The target is the ribonuclease P protein component from the Patescibacteria group.

Target sequence: MLSKKNRLTKDLIEGVIKTGKRFSTDNIFLKVSKIGQKDSLFTFVVLSGATKKATTRNKLKRRARYAAKCLMGNIKGGLAVVVFFQKTAINKGFSEIKEEMTKLFKKAGIITF

Starting binder sequence: DEEDDEDLDIYEAALSVYYEAIENANSKKQKEKAEKVLAEFFKELKKAGAGDRKKLFKKMKKKIAAILAS

Predicted complex (target, then binder):
């Protein structure tokens, strides 16, 4: 699970949504901004039209947080990131989510390698 | 603390409504109106007590639905 220190606060979400740069893959997109602190912060949103059940949305969010934890050693510091899962992401397994998040983070310049 | 976690959940719910609206919008004007509604919701949410948050969210959803219907 992604640690609490890497969770995006509500005060930063508005700024990222308004001014952050958007990057997309087939089933996921993100918005990213630079922030004035060392640690990068993340939040994960499942678009409500993508599922009928809260348990399914929460399962996807848990997979996303775990994937982010796996990538954290290679993620640049000082970023605020909001990651959005479209309805087409609902049926994707953990490996597919992690692979697509990796592609997306590379495309966005978030990964240091 | 627990109150911050509840506020984050409602922010995520509002973002879900907003981005679904953006996906379904037919014009740039509808998208701009939806963005203003989201910004107003966040502003009101910062001032609200815990008991008002659900009411504010219902109001925001209603405004978004009206924009898409126009």
């Amino acid at each position: 699970m992604l640690s609490k220190k890497n969770r995006l606060t509500k005060d930063l979400i508005e700024g990222v949504i308004k001014t952050g740069k958007r990057f997309s893959t087939d089933n996921i997109f993100l918005k990213v901004s630079k922030i004035g602190q060392k640690d990068s912060l993340f939040t994960f949103v499942v678009l409500s039209g993508a599922t009928k059940k809260a348990t399914t949305r929460n399962k996807l969010k848990r997979r996303a947080r775990y994937a982010a934890k796996c990538l954290m050693g290679n993620i640049k510091g000082g970023l605020a990131v909001v990651v959005f899962f479209q309805k087409t992401a609902i049926n994707k397994g953990f490996s597919e989510i992690k692979e697509e998040m990796t592609k997306l983070f590379k495309k966005a310049g978030i990964i240091t390698f | 603390d627990e109150e911050d976690d509840e506020d984050l959940d409602i922010y995520e719910a509002a973002l879900s409504v907003y981005y679904e609206a953006i996906e379904n919008a037919n014009s740039k004007k509808q998208k701009e109106k939806a963005e203003k509604v989201l910004a107003e919701f966040f502003k009101e949410l910062k001032k609200a007590g815990a008991g008002d948050r659900k009411k504010l969210f219902k109001k925001m959803k209603k405004k978004i639905a009206a924009i898409l219907a126009s």

All structures and changes in binding described here are computational predictions, not measurements.

## Candidate 1: D7→W/S16→H

Both mutations lie in the binder's first helix, where D7 forms a salt bridge with target K10, and S16 hydrogen-bonds to the backbone of target V46 and rests against L47. Predicted binding is reduced, so the starting design remains the template. The candidate cannot be placed reliably on the target. Lost charge pairing or crowding at position 16 could be responsible.

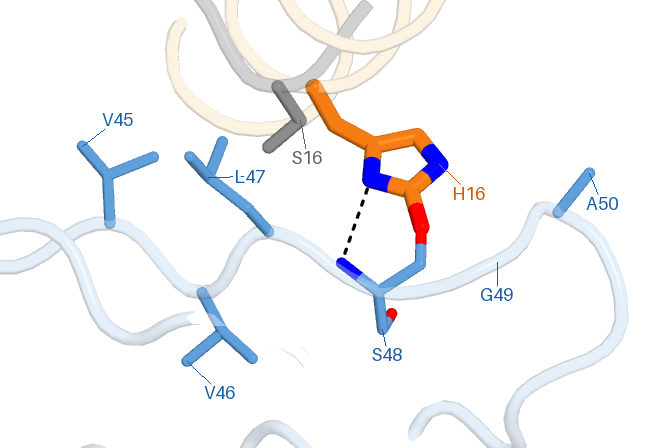
S16→H near target V46, L47 and S48, with the old side chain in gray, the new one in orange and target residues in blue. Dashes in these pictures mark polar contacts in a single prediction; the text counts only contacts that most of the models share.

## Candidate 2: E23→G

Binder E23, late in helix 1, only grazes target Q86. With glycine here, predicted binding is essentially unchanged, and the mutation is not kept. G23 has no persistent contact, suggesting that this position contributes little in the present template.

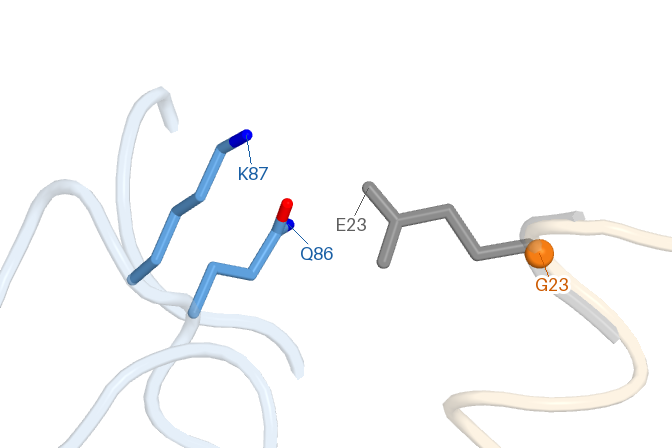
E23→G beside target Q86 and K87.

## Candidate 3: E20→A

Alanine replaces a helix 1 glutamate that just brushes target G49. Predicted affinity increases, and the candidate becomes the template. A20 sits against target S48, while binder D5 and E23 gain salt bridges to target R7 and R22, respectively; binder Y19 loses contact with target L47. A small, uncharged side chain probably lets the helix settle more comfortably against this target loop.

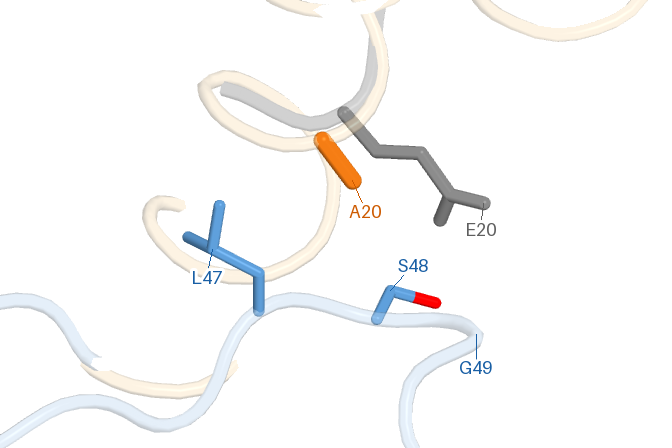
E20→A beside target L47, S48 and G49.

## Candidate 4: E12→Q/S16→H

In helix 1, E12 touches target V45 and pairs with K61, while binder S16 contacts target L47 and now hydrogen-bonds to the backbone at V46 and S48. The double mutation is predicted to destabilize the complex severely and is discarded. No dependable binding mode emerges. Histidine may be too bulky so near the target backbone, although this candidate alone cannot separate the two mutations.

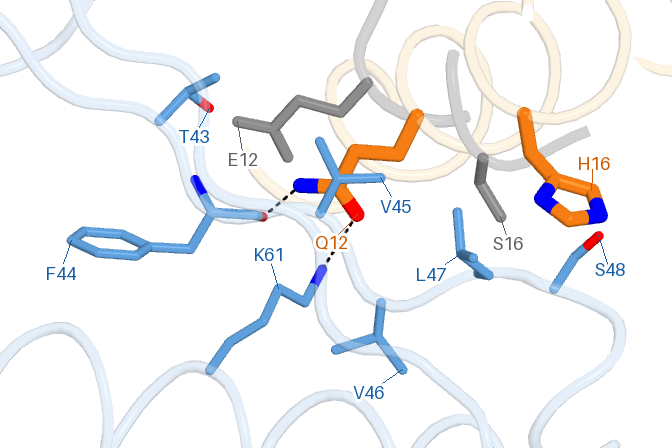
E12→Q/S16→H with target residues T43 to S48 and K61.

## Candidate 5: E12→Q

Here glutamine alone replaces binder E12, the partner of target V45 and K61. Predicted affinity holds roughly steady, and the template keeps E12. Q12 retains the V45 contact and hydrogen-bonds to target T43, perhaps offsetting the lost salt bridge, while binder L15 parts from V45. This tolerance points to S16→H as the main liability in candidate 4.

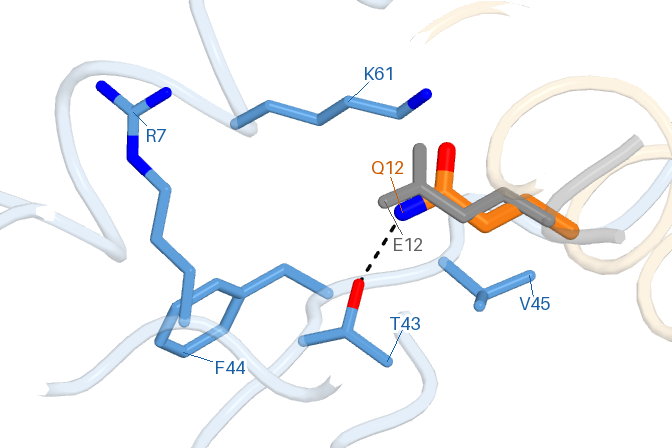
E12→Q among target R7, T43, V45 and K61.

## Candidate 6: D1→E/S16→T

The binder's N-terminal D1 lightly touches target R7, and S16 bonds to the target backbone at V46 and S48. This candidate is predicted to bind more weakly and is set aside. The binder shifts, leaving E1 without a lasting partner and T16 only skimming target residues L47 to G49. Binder E12 reaches target V46 and R57, but D7 loses its salt bridge to target K10 and Y19 leaves target I17. Threonine's branched side chain plausibly obstructs close approach to the loop.

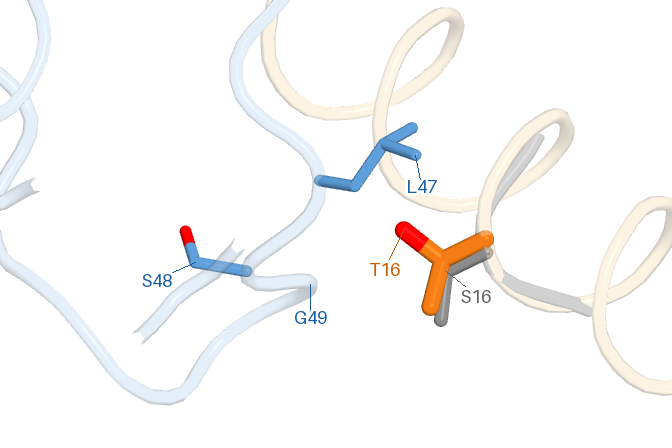
S16→T near target L47, S48 and G49, with the old binder superimposed on the new pose.

## Candidate 7: D4→E/S16→G/K63→R

Binder D4 in helix 1 and K63 in helix 3 have no stable target contacts, whereas S16 engages target V46, L47 and S48. Predicted binding is improved, and all three mutations enter the template. G16 keeps the backbone-to-backbone hydrogen bond with S48, binder V17 now meets S48 too, and binder Y11 gains packing and a hydrogen bond with target E14. Since E4 and R63 stay unengaged, a closer fit allowed by glycine is the likeliest explanation, though it is not tested alone.

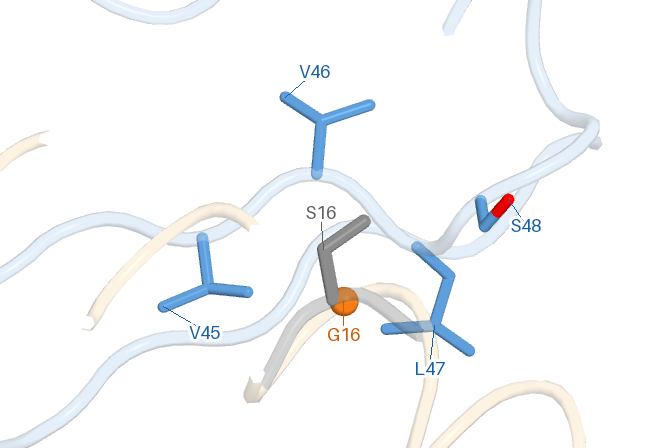
S16→G alongside target V45, V46, L47 and S48.

## Candidate 8: L15→F

Binder L15, in the middle of helix 1, nestles against the hydrophobic target residues I17 and V45. Predicted affinity decreases sharply with phenylalanine, so leucine stays. The complex no longer has a well-defined arrangement. Because both side chains are nonpolar, the problem is probably shape: a larger, rigid ring may not fit this space.

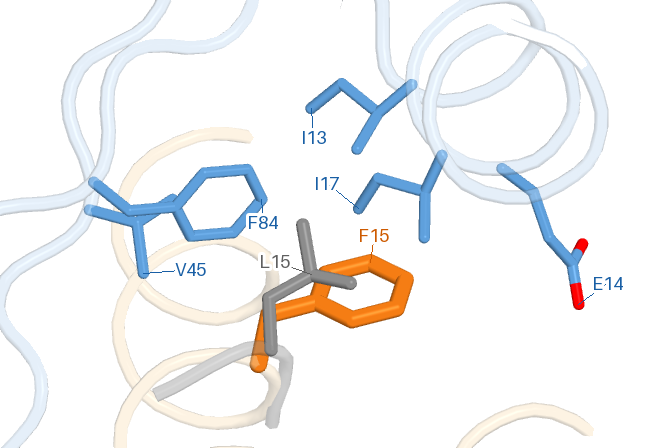
L15→F among target I13, I17, V45 and F84.

## Candidate 9: D1→L/F42→Y

Binder D1 has no regular partner in this template, and F42 in helix 2 leans on target E14. The candidate is inferior by the score and is not retained. L1 remains free and Y42 still touches E14. Binder L15 gains contact with target I13, but Y11 loses its packing and hydrogen bond with E14. The added hydroxyl may disturb that arrangement, although an effect of L1 cannot be excluded.

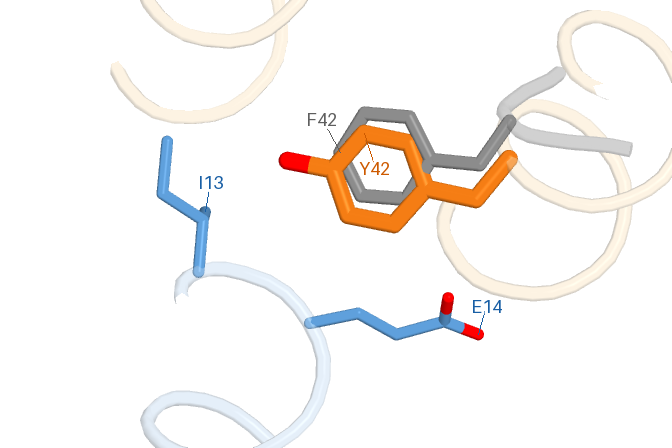
F42→Y next to target I13 and E14.

## Candidate 10: G16→N/Y19→L/K46→V

Binder G16 bonds to the backbone of target S48, Y19 covers target I17, F29, L47 and F84, and K46 in helix 2 pairs with target D11 and E14. Predicted binding is greatly reduced, and the template stands. In a shifted pose, N16 still bonds to S48, L19 trades I17 for target Q86, and V46 has no partner. Binder L15 and Y18 move onto F84, while L8 and D9 release target R7. Added bulk, a missing ring and lost charge could each contribute.

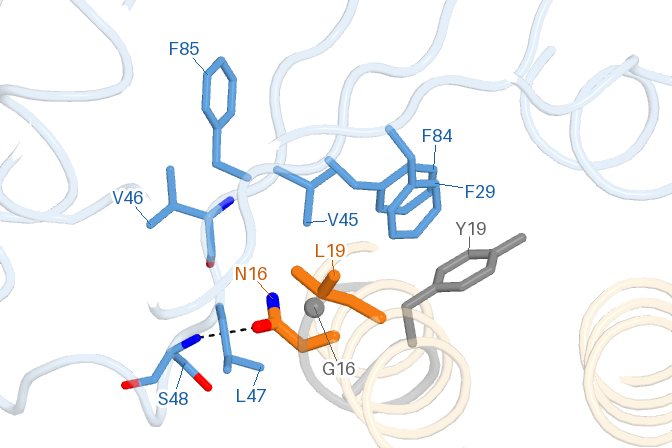
G16→N/Y19→L with target F29, L47, S48 and F84.

## Candidate 11: Y11→H

Binder Y11 lies against K10, I13 and E14 of a target helix and hydrogen-bonds to E14. Histidine is predicted to destabilize the complex, and tyrosine is kept. H11 touches only K10, presumably because the smaller ring cannot span this surface or reach E14 as the tyrosine hydroxyl can.

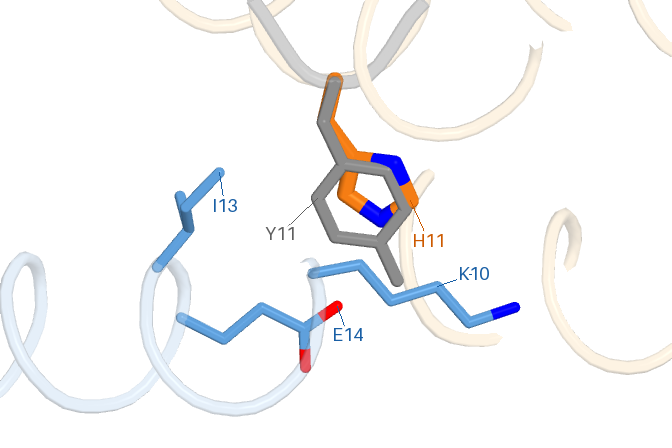
Y11→H facing target K10, I13 and E14.

## Candidate 12: E12→L

Binder E12 now forms salt bridges with target R7 and K61 and rests on T43 and V45. Predicted affinity decreases, and the mutation is dropped. Leucine preserves the packing but not the salt bridges; binder L8 and D9 also lose target R7, and Y11 its hydrogen bond to target E14. Given the earlier tolerance of glutamine, the site appears to need a polar tip, though not necessarily a charge.

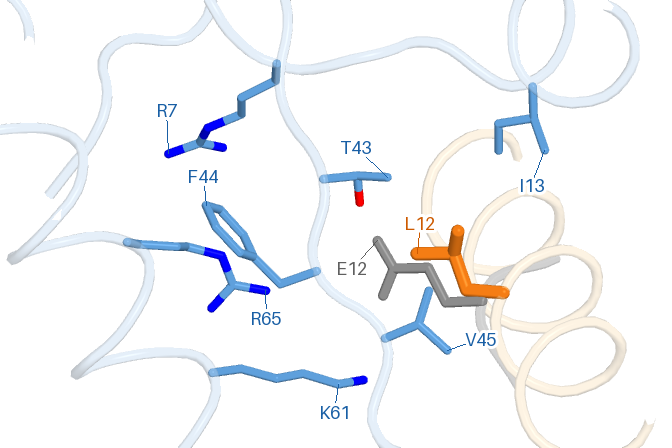
E12→L surrounded by target R7, T43, V45 and K61.

## Candidate 13: L8→Y/E12→N

Early in helix 1, L8 contacts target R7, T9 and K10; one turn along, E12 bridges target R7 and K61. The pair is inferior by the score, leaving the template as it is. Y8 makes no sustained contact, N12 keeps only target V45, and binder D9 loses its salt bridge to R7. Asparagine may be too short to reach polar partners, and tyrosine may fit poorly in leucine's place.

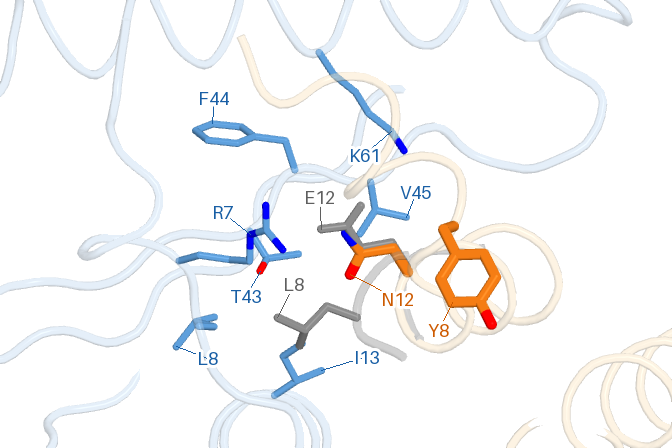
L8→Y/E12→N near target R7, T43, V45 and K61.

## Candidate 14: E4→L/Y11→D/V17→Q

Of these helix 1 residues, E4 is unengaged, Y11 spans target K10, I13 and E14, and V17 touches target S48. The candidate is predicted to bind far more weakly and is rejected. Its placement is too uncertain for contacts to be assigned. Y11→D is a reasonable suspect, since it removes the ring and puts a negative charge near E14, but the other mutations may share the blame.

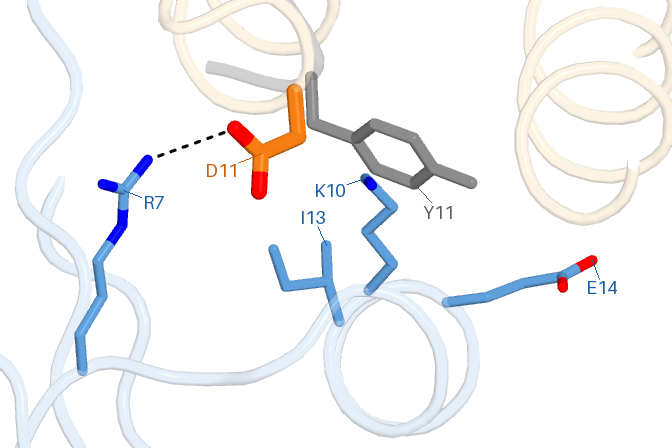
Y11→D with target R7, K10, I13 and E14.

## Candidate 15: I10→L/K33→Q

Neither I10 in binder helix 1 nor K33 in helix 2 contacts the target consistently. Together the mutations are predicted to stabilize the complex, and both are carried forward. L10 and Q33 also lack target partners, so the contacts do not explain the gain. An indirect effect, such as leucine's greater helix propensity, is possible.

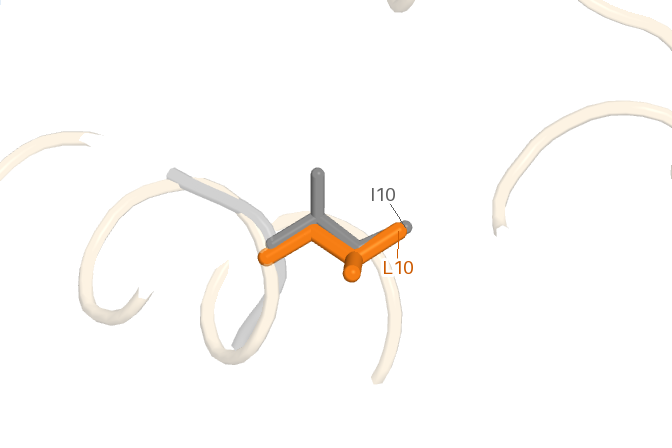
I10→L, with no target residue near enough to be shown.

## Candidate 16: D1→S/Y19→K/K46→M

Binder D1 grazes target K4, Y19 occupies the patch formed by target I17, F29, L47 and F84, and K46 pairs with target D11 and E14. Predicted affinity decreases steeply, and none of the mutations is adopted. No trustworthy pose is found. Placing a charge on a hydrophobic patch and removing one from an acidic site are both plausible causes.

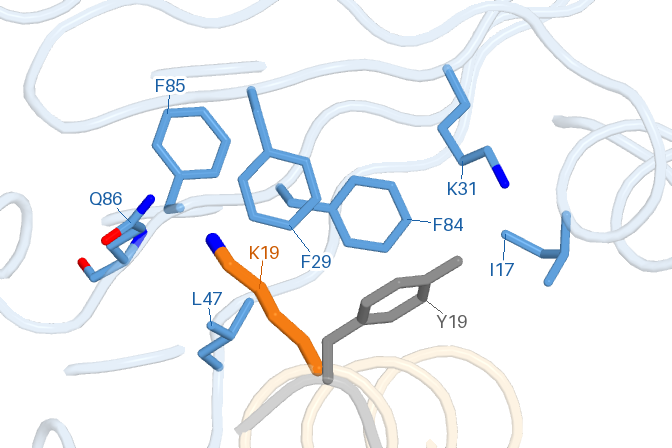
Y19→K near target I17, F29, L47 and F84, with the candidate superimposed on the template's pose.

## Candidate 17: D1→S/D5→E/E12→Q

Binder D1 has a glancing contact with target K4, D5 forms salt bridges with target K4 and R7, and E12 does so with target R7 and K61. Predicted binding is reduced, and the template is retained. Q12 hydrogen-bonds to target T43 and K61, but S1 and E5 have no stable partners, and binder L8 and D9 disengage from R7. As E12→Q was neutral earlier, D5→E may be the cause, or the charge at position 12 may matter more now that it engages R7.

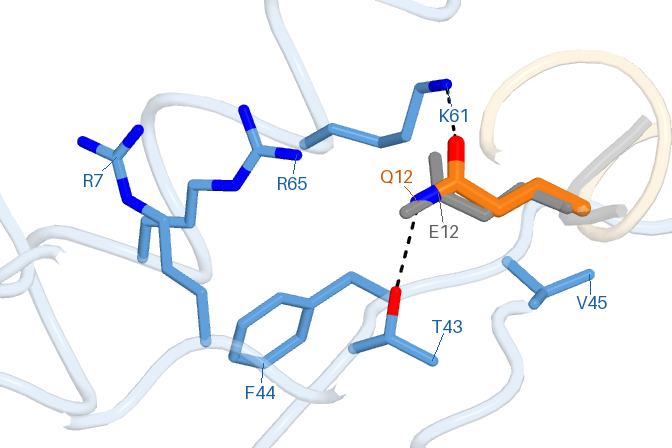
E12→Q beside target R7, T43, V45 and K61.

## Candidate 18: Y19→F/F42→P/K46→A

Binder Y19 covers the target's hydrophobic patch, while in helix 2 F42 touches target E14 and K46 pairs with target D11 and E14. The candidate is far inferior by the score and is discarded. F19 keeps the same partners as tyrosine, but P42 touches target K10 instead of E14, and A46 makes no lasting contact. Binder D5 and D7 lose their salt bridges to target R7 and K10. The damage probably arises in helix 2, from distortion by proline, the lost lysine, or both.

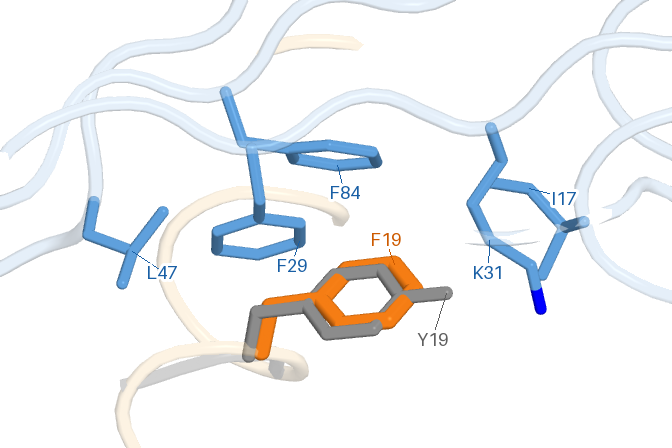
Y19→F against target I17, F29, L47 and F84.

## The resulting design

The best design is candidate 15, which carries D4→E/I10→L/S16→G/E20→A/K33→Q/K63→R and is predicted to bind far more tightly than the starting design, through a confidently modelled interface.

Final binder sequence: DEEEDEDLDLYEAALGVYYAAIENANSKKQKEQAEKVLAEFFKELKKAGAGDRKKLFKKMKKRIAAILAS

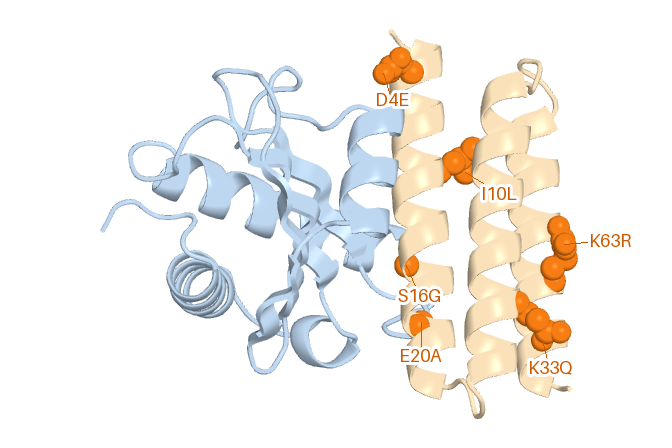
The final complex, with the target in pale blue, the binder in pale orange and side chains that differ from the start as orange spheres.

The predictions favor a binder whose first helix carries most of the interface. Near its start, acidic D5, D7 and D9 complement target K4, R7 and K10, supported by packing from binder L8. Position 12 suits a long polar side chain, with glutamate reaching target R7 and K61. Tyrosine is favored at 11 to span target K10, I13 and E14, leucine at 15 to fit against target I17 and V45, and an aromatic ring at 19 to cover target I17, F29, L47 and F84. Beside the target loop at L47 and S48, small residues fare best, with glycine at 16 and alanine at 20, and binder V17 adds packing. From helix 2, F42 rests on target E14 and K46 supplies a positive charge for target D11 and E14.

The predictions disfavor phenylalanine at 15, histidine at 11 and leucine at 12. Combined mutations also argue, less directly, against bulky or branched residues at 16, nonaromatic residues at 19, proline at 42 and loss of the charge at 46.